User: The target is a LytTR family DNA-binding domain-containing protein.

Target sequence: MSPVRGDDTVRPKAAKLIYRLRTAIGSDLIALEMEDHYVRAHTVLGSELVLMRMRDAVAELDSLEGEQVHRSWWVARDSVTGVKRDGRNVRLQLEGGLEAPVARARLAELKQAGWL

Starting minibinder: DEDDDEEYDRRMENITVEQFLRLMDRLYEERLRAAGVSEGEIARIRAVRREYLRSVFPQVRGRLREPGYMNEEMDRLFNQ

Backbone model:
């Protein structure tokens, strides 16, 4: 929900990062996950490695609704299917059977934003 | 304990051509395996890609920190 209006100002039809992925895995992004020196993009149809910093990959997703919930995980909002809590250890359950940890430092902010 | 972004930066800044080739092998070959390409074919494709990448490494080395540069360059040249 950005105060910026106008479909003309958001001209890339998908987030910039999506254009870096093979068409075979589609554009329905679930999450980004750090893997060694790569970022793994998870989609409904599969996953793929991208060689870039996690910070830069997340910056290319600012037109898509989601959050970096952990230093190693960015999660698309529409991909969340549930929340698992064990004290302060919170994990988001995602499409495709994935789970993403939520950093403890992010708990208050994400609760306020309606993620938890 | 080291910041993941700092480790990425250090690796890219100090990367040798042989380390670069291994990074690209893994990046591209996972795509090939996902597409069902046999290990024998992957090895043949690797040889061709490595020859090219070695020849361009001096030009690309300073740009590896640019977001997605190598993904775009690889797509342009080995468009699959």
């Amino acid at each position: 929900m950005s105060p910026v209006r106008g479909d003309d100002t958001v001209r890339p039809k998908a987030a910039k990062l999506i254009y870096r992925l093979r068409t075979a895995i589609g554009s329905d992004l679930i999450a980004l996950e750090m893997e060694d020196h790569y970022v793994r993009a998870h989609t409904v149809l599969g996953s793929e490695l991208v060689l870039m910093r996690m910070r830069d990959a997340v910056a290319e997703l600012d037109s898509l609704e989601g959050e970096q919930v952990h230093r190693s995980w960015w999660v698309a909002r529409d991909s969340v299917t549930g929340v698992k809590r064990d004290g302060r250890n919170v994990r988001l359950q995602l499409e495709g059977g994935l789970e993403a940890p939520v950093a403890r430092a992010r708990l208050a902010e994400l609760k306020q934003a309606g993620w938890l | 304990d080291e910041d993941d972004d700092e480790e990425y930066d250090r690796r890219m800044e100090n990367i040798t051509v042989e380390q670069f080739l291994r990074l690209m092998d893994r990046l591209y070959e996972e795509r090939l395996r996902a597409a069902g390409v046999s290990e024998g074919e992957i090895a043949r494709i690797r040889a061709v890609r490595r020859e090219y990448l070695r020849s361009v490494f001096p030009q690309v080395r300073g740009r590896l920190r640019e977001p997605g540069y190598m993904n775009e360059e690889m797509d342009r040249l080995f468009n699959q």

Reply: All structures and outcomes here are predicted rather than measured, and real binding may differ.

User: Binder D5 touches target R53 and R55, L27 rests on target Y38, L49 and V50, and G68's backbone hydrogen-bonds to target R20. Does D5E/L27Y/G68E reduce predicted affinity?

Reply: Yes, sharply. No reliable bound arrangement emerges. The larger side chains may crowd the interface, but their effects cannot be separated.

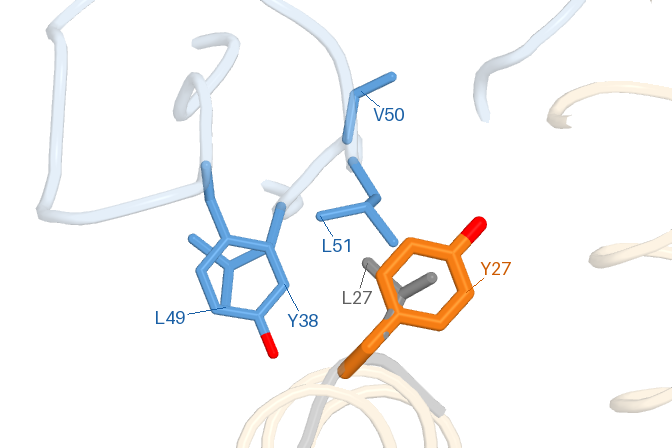
L27Y near target Y38, L49 and V50, with the old side chain gray, the new one orange and target residues blue. These views use one predicted model apiece and draw its polar contacts as dashes; a bond that most other predictions lack is treated as absent in the text.

User: Binder E30 contacts target R40 and L49, while N71 touches target V50 and hydrogen-bonds to the target's L51 backbone. How does predicted affinity change with E30D/N71L?

Reply: It holds about steady, so the starting design stays. D30 keeps the salt bridge to target R40, perhaps explaining the tolerance, although L71 loses the hydrogen bond.

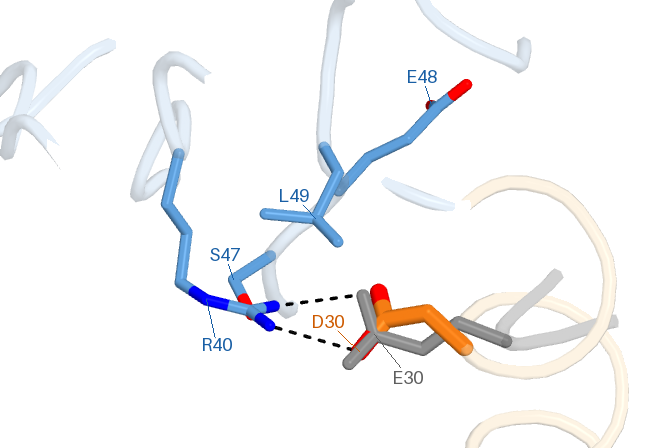
E30D beside target R40 and L49.

User: Binder D5 forms a salt bridge with target R55, Y8 covers target L51, M52 and R53, and L23 meets target Y38. Claim: D5F/Y8F/L23Y beats the best design so far. Agree or disagree?

Reply: Disagree; it is predicted to bind worse, and its placement is uncertain. Removing the charge that pairs with target R55 may contribute.

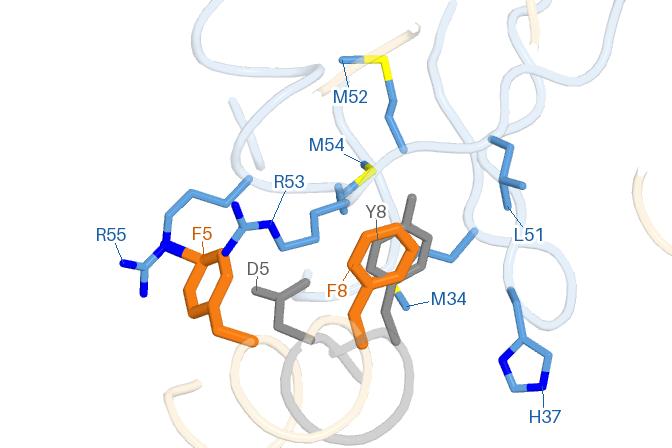
Y8F and D5F near target L51, M52, R53 and R55.

User: Binder L23 and L27 share target Y38, while R31 contacts target R20, R22 and E48. Up, down or flat: how does L23A/L27Y/R31H affect predicted binding?

Reply: Far down, with no dependable complex to inspect. Both mutants containing L27Y fare badly, hinting that tyrosine fits poorly there, though neither isolates it.

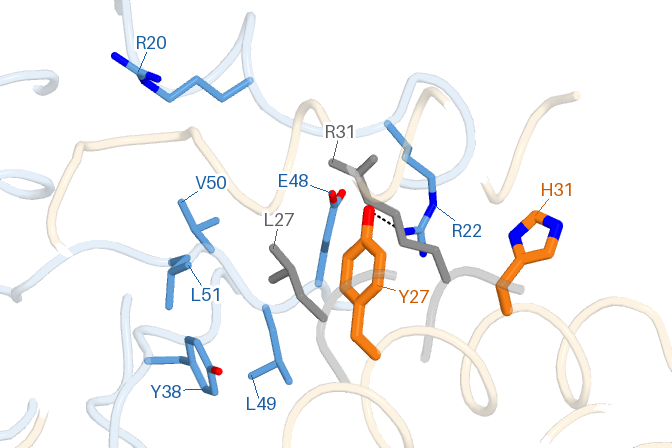
L27Y and R31H near target R22, Y38, E48 and L49.

User: Binder E2 has no stable target contact, while R26 pairs with target E35 and D36 and touches Y38. Does E2Q/R26H reduce predicted affinity?

Reply: Yes, it does. H26 lies against target Y38 and L49 but loses both salt bridges. Histidine, shorter and mostly neutral, probably suits this acidic patch less well.

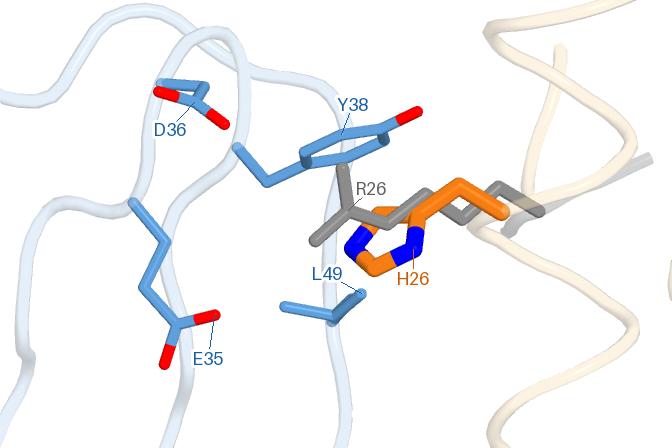
R26H beside target E35, D36, Y38 and L49.

User: Binder L27 sits on target Y38, L49 and V50, and N71 bonds to the target's L51 backbone. Describe the change in predicted affinity with L27M/N71D.

Reply: It falls. M27 keeps those neighbours, while D71 loses the hydrogen bond and only grazes target R20 and V50. The N71L mutant tolerates that loss, so the new charge or methionine's flexibility may matter more.

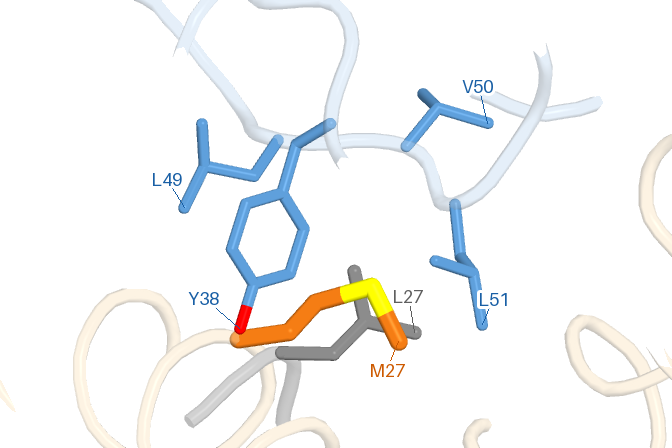
L27M against target Y38, L49 and V50.

User: Binder R26 pairs with target E35 and D36, and binder E30 with target R40. Claim: R26K/E30R is a better binder. Agree or disagree?

Reply: Disagree; predicted binding is far worse, with no convincing docked position. E30R puts a positive charge where target R40 had an acidic partner, so repulsion is plausible.

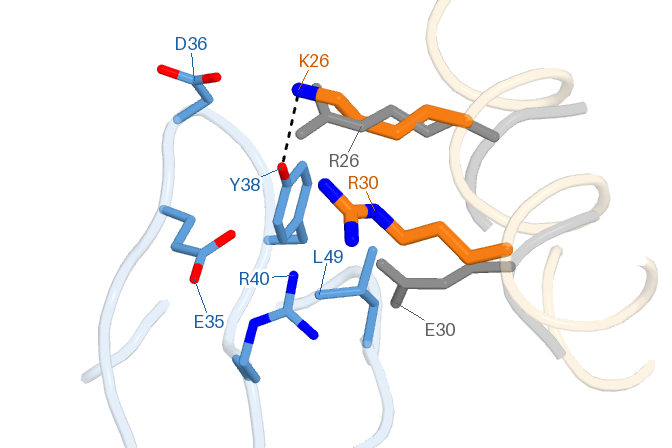
R26K and E30R near target E35, D36 and R40.

User: Binder E30 contacts target R40 and L49, P67 target R20 and D56, and N71 target V50 and L51. Is predicted binding up, down or flat with E30L/P67L/N71M?

Reply: Steeply down, and the new contacts cannot be trusted. Losing the salt bridge to target R40, or proline's restraint on the binder loop, could contribute.

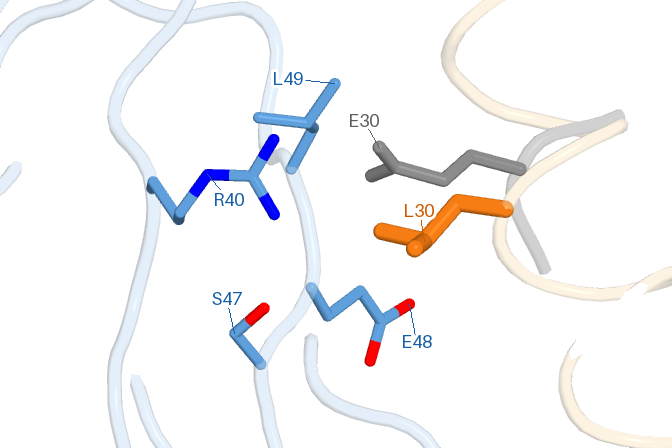
E30L beside target R40 and L49.

User: Binder Y8 lies on target L51, M52 and R53, R11 touches target H37, and A35 has no lasting contact. Does Y8F/R11L/A35L reduce predicted affinity?

Reply: No, it raises it, and this mutant becomes the best design so far. F8 and L11 keep their partners, and L35 reaches target R22. Binder M12 now meets target L51, and binder D5 hydrogen-bonds to the target backbone at M54 and R55. A more hydrophobic face may seat the first helix better, though no single substitution can take the credit.

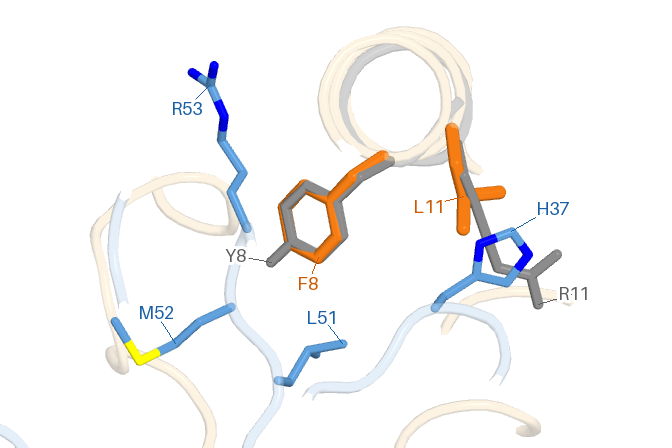
Y8F and R11L against target H37, L51, M52 and R53.

User: In that design, binder D9 pairs with target R53, while M12 and N71 both contact target L51. What happens to predicted affinity with D9T/M12Y/N71W?

Reply: It falls greatly, leaving the binding mode unresolved. Threonine cannot keep the salt bridge, and two bulky rings may overcrowd the area around target L51.

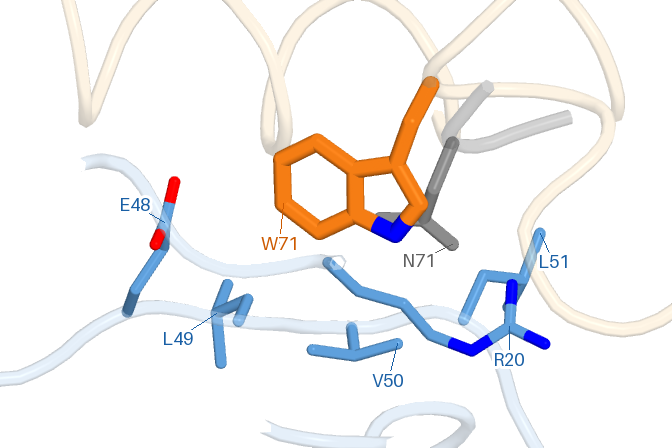
N71W near target R20, V50 and L51.

User: In the binder's loop, P67 contacts target R20 and D56, and G68 brushes target R20, L51 and M52. Claim: P67I/G68E improves binding. Agree or disagree?

Reply: Disagree; it is expected to bind much worse. I67 touches target M52 and E68 gains a salt bridge to target R20, but binder D5 loses its bonds to the target backbone. Replacing proline and glycine may reshape the loop and shift the binder.

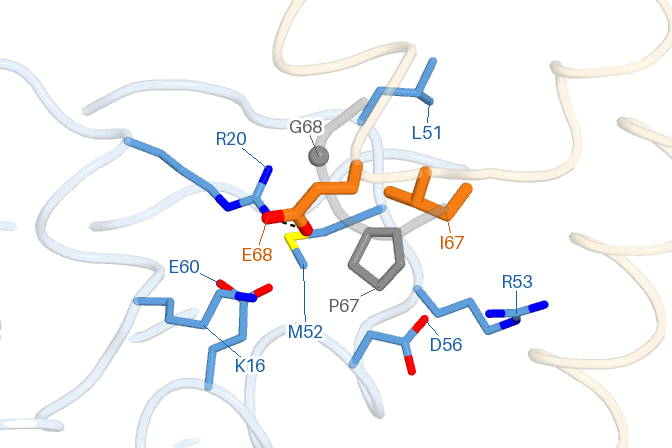
P67I and G68E near target R20, M52 and D56.

User: Binder R26 forms salt bridges with target E35 and D36, E30 with target R40, and R31 with target E48. Up, down or flat for R26L/E30D/R31Q?

Reply: Far down in the prediction. L26 touches target Y38 and Q31 target R22, but of the three only D30 keeps a salt bridge. Leaving the target's acids unpaired is the likely cost.

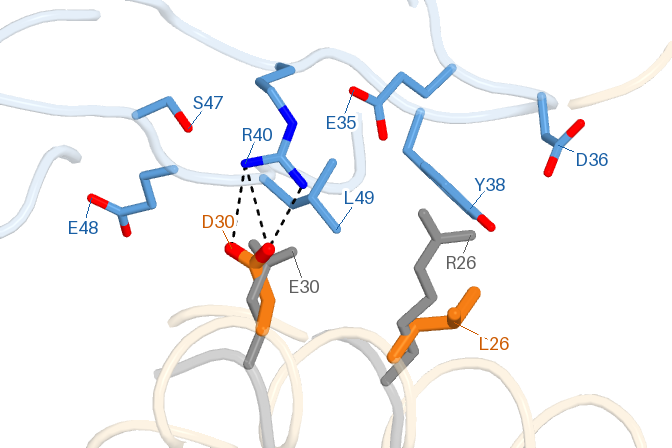
R26L and E30D near target E35, D36, Y38 and R40.

User: Binder F8 covers target L51, M52 and R53, E30 pairs with target R40, and G68 skims target R20. Does F8T/E30L/G68N reduce predicted affinity?

Reply: Yes, greatly. T8 hydrogen-bonds to target H37 but leaves target L51 and M52, L30 retains only target L49, and N68 has no regular partner. The lost hydrophobic cover and salt bridge probably outweigh the new bond.

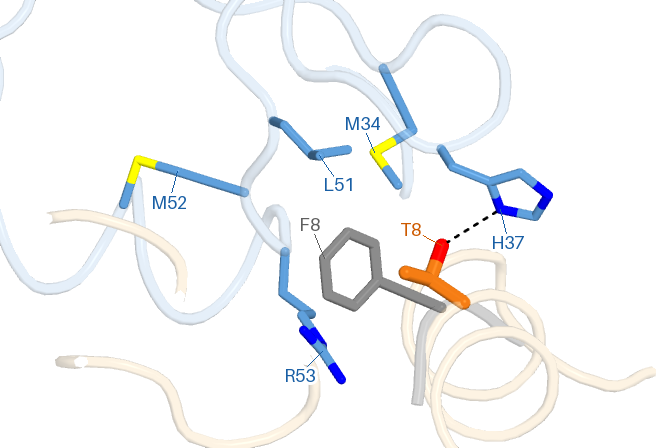
F8T beside target H37, L51, M52 and R53.

User: Binder D4 touches target M34 and pairs with target R71, while M70 just reaches target L51. Describe the change in predicted affinity with D4P/M70I.

Reply: It rises, and both substitutions join the best design so far. P4 gives up the salt bridge but nestles against target M34 and R71, and I70 settles onto target L51. Proline is often tolerated at a helix's start, and closer nonpolar contact at either site could explain the gain.

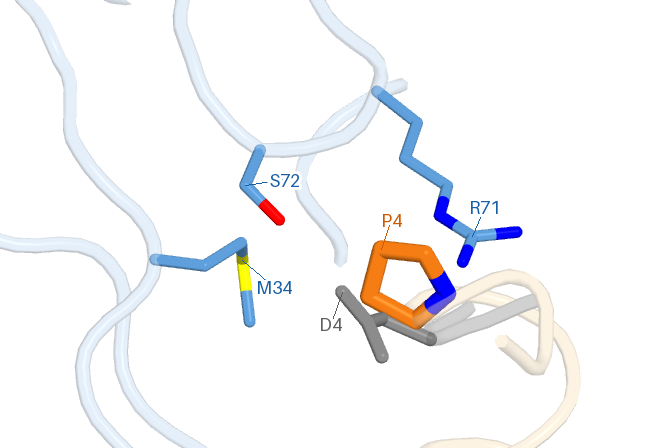
D4P beside target M34, R71 and S72.

User: Binder F8 still covers target L51, M52 and R53, D9 pairs with target R53 and R55, and R31 with target E48. Claim: F8M/D9Y/R31F binds better. Agree or disagree?

Reply: Disagree; modelled binding is far worse. M8 keeps its neighbours and adds target H37, but Y9 hardly reaches target R53, and F31 moves to target R22. The vanished salt bridges are the likeliest cause.

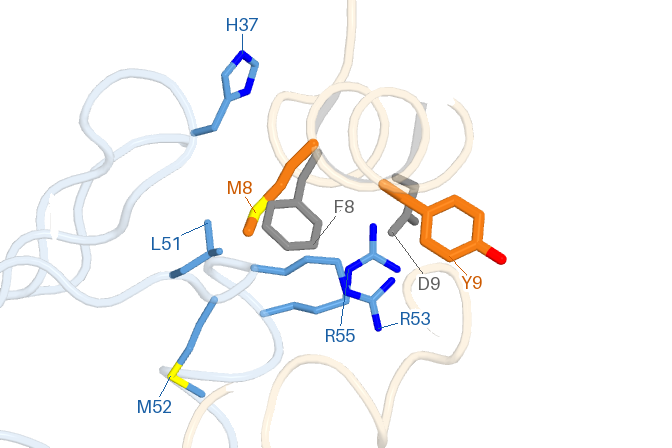
F8M and D9Y near target H37, L51, R53 and R55.

User: Binder E7 leans on target H37, while R49 and Q59, in the binder's third helix, lack stable target contacts. Is predicted binding up, down or flat with E7S/R49G/Q59L?

Reply: Roughly flat, so none is kept. S7 hydrogen-bonds to target H37, perhaps making up for the lost packing.

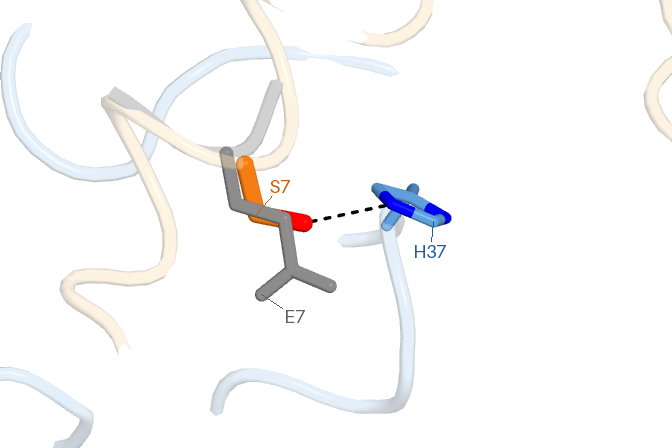
E7S beside target H37.

User: Binder E7 again starts against target H37, and A47 has no consistent target partner. Does E7S/A47P reduce predicted affinity?

Reply: No, it leaves it about as is, and neither is kept. S7 only brushes target H37 here, suggesting that this contact contributes little.

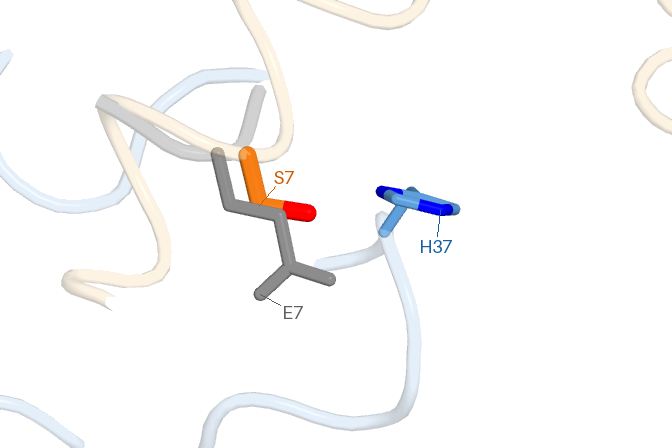
E7S near target H37.

User: Binder F8 rests on target L51, M52 and R53, L11 on target H37, and I70 on target L51. How does predicted affinity respond to F8D/L11F/I70F?

Reply: It falls. F11 and F70 keep their partners, but D8 trades its packing for a hydrogen bond to target H37. A small, charged side chain probably covers this largely nonpolar patch poorly.

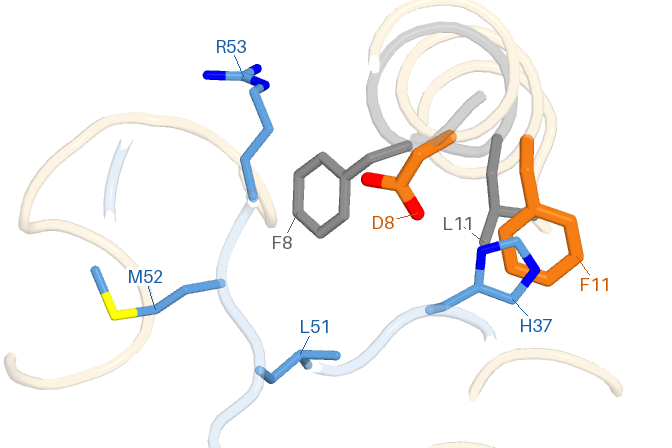
F8D and L11F near target H37, L51, M52 and R53.

User: Binder D9 pairs with target R53 and R55, L27 lies on target Y38 and L49 through L51, and I70 meets target L51. Claim: D9E/L27E/I70F beats the best design so far. Agree or disagree?

Reply: Disagree; it is predicted to bind far worse. All three keep their partners, and E27 even hydrogen-bonds to the target's L51 backbone, so the contacts do not explain the drop. Burying a charge among hydrophobic residues is one possible cost.

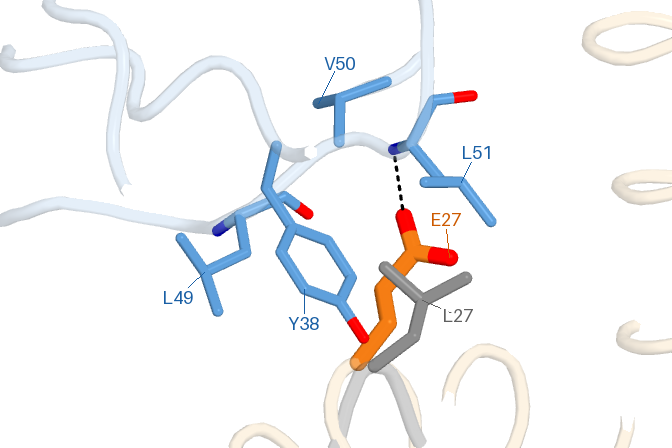
L27E against target Y38, L49, V50 and L51.

User: Which design is best overall, and what does this target want from a binder?

Reply: The best carries Y8F, R11L and A35L, plus D4P and M70I, and is predicted to bind far better than the start.

Final sequence: DEDPDEEFDRLMENITVEQFLRLMDRLYEERLRALGVSEGEIARIRAVRREYLRSVFPQVRGRLREPGYINEEMDRLFNQ

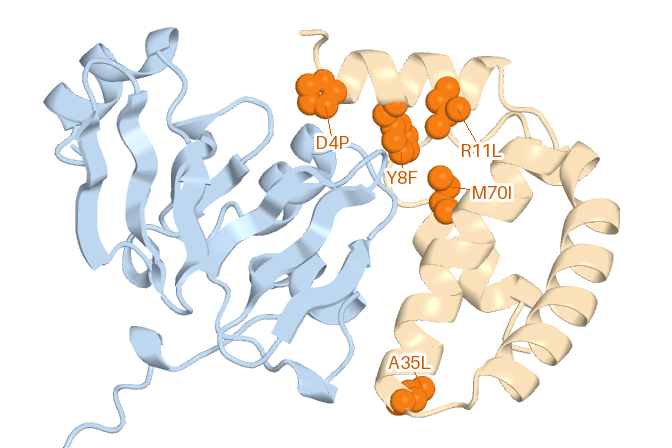
The final complex, with the target pale blue, the binder pale orange and side chains that differ from the start as orange spheres.

The predictions favor a hydrophobic centre, with binder F8, M12, L23, L27 and I70 gathered around target L51 and extending over target Y38, L49, V50 and M52. Nonpolar side chains also appear to suit binder position 11, against target H37, and position 4, against target M34 and R71.

Around that centre, they favor matched charges: acids at binder positions 5 and 9 for target R53 and R55, arginine at 26 for target E35 and D36, an acid at 30 for target R40, and arginine at 31 for target E48. Binder position 7 seems more forgiving.

They weigh against removing those charge pairs, putting small polar residues at binder position 8, placing tyrosine or glutamate at 27, or replacing the binder loop's P67 and G68. Since every mutant combines substitutions, these preferences for individual positions remain inferences.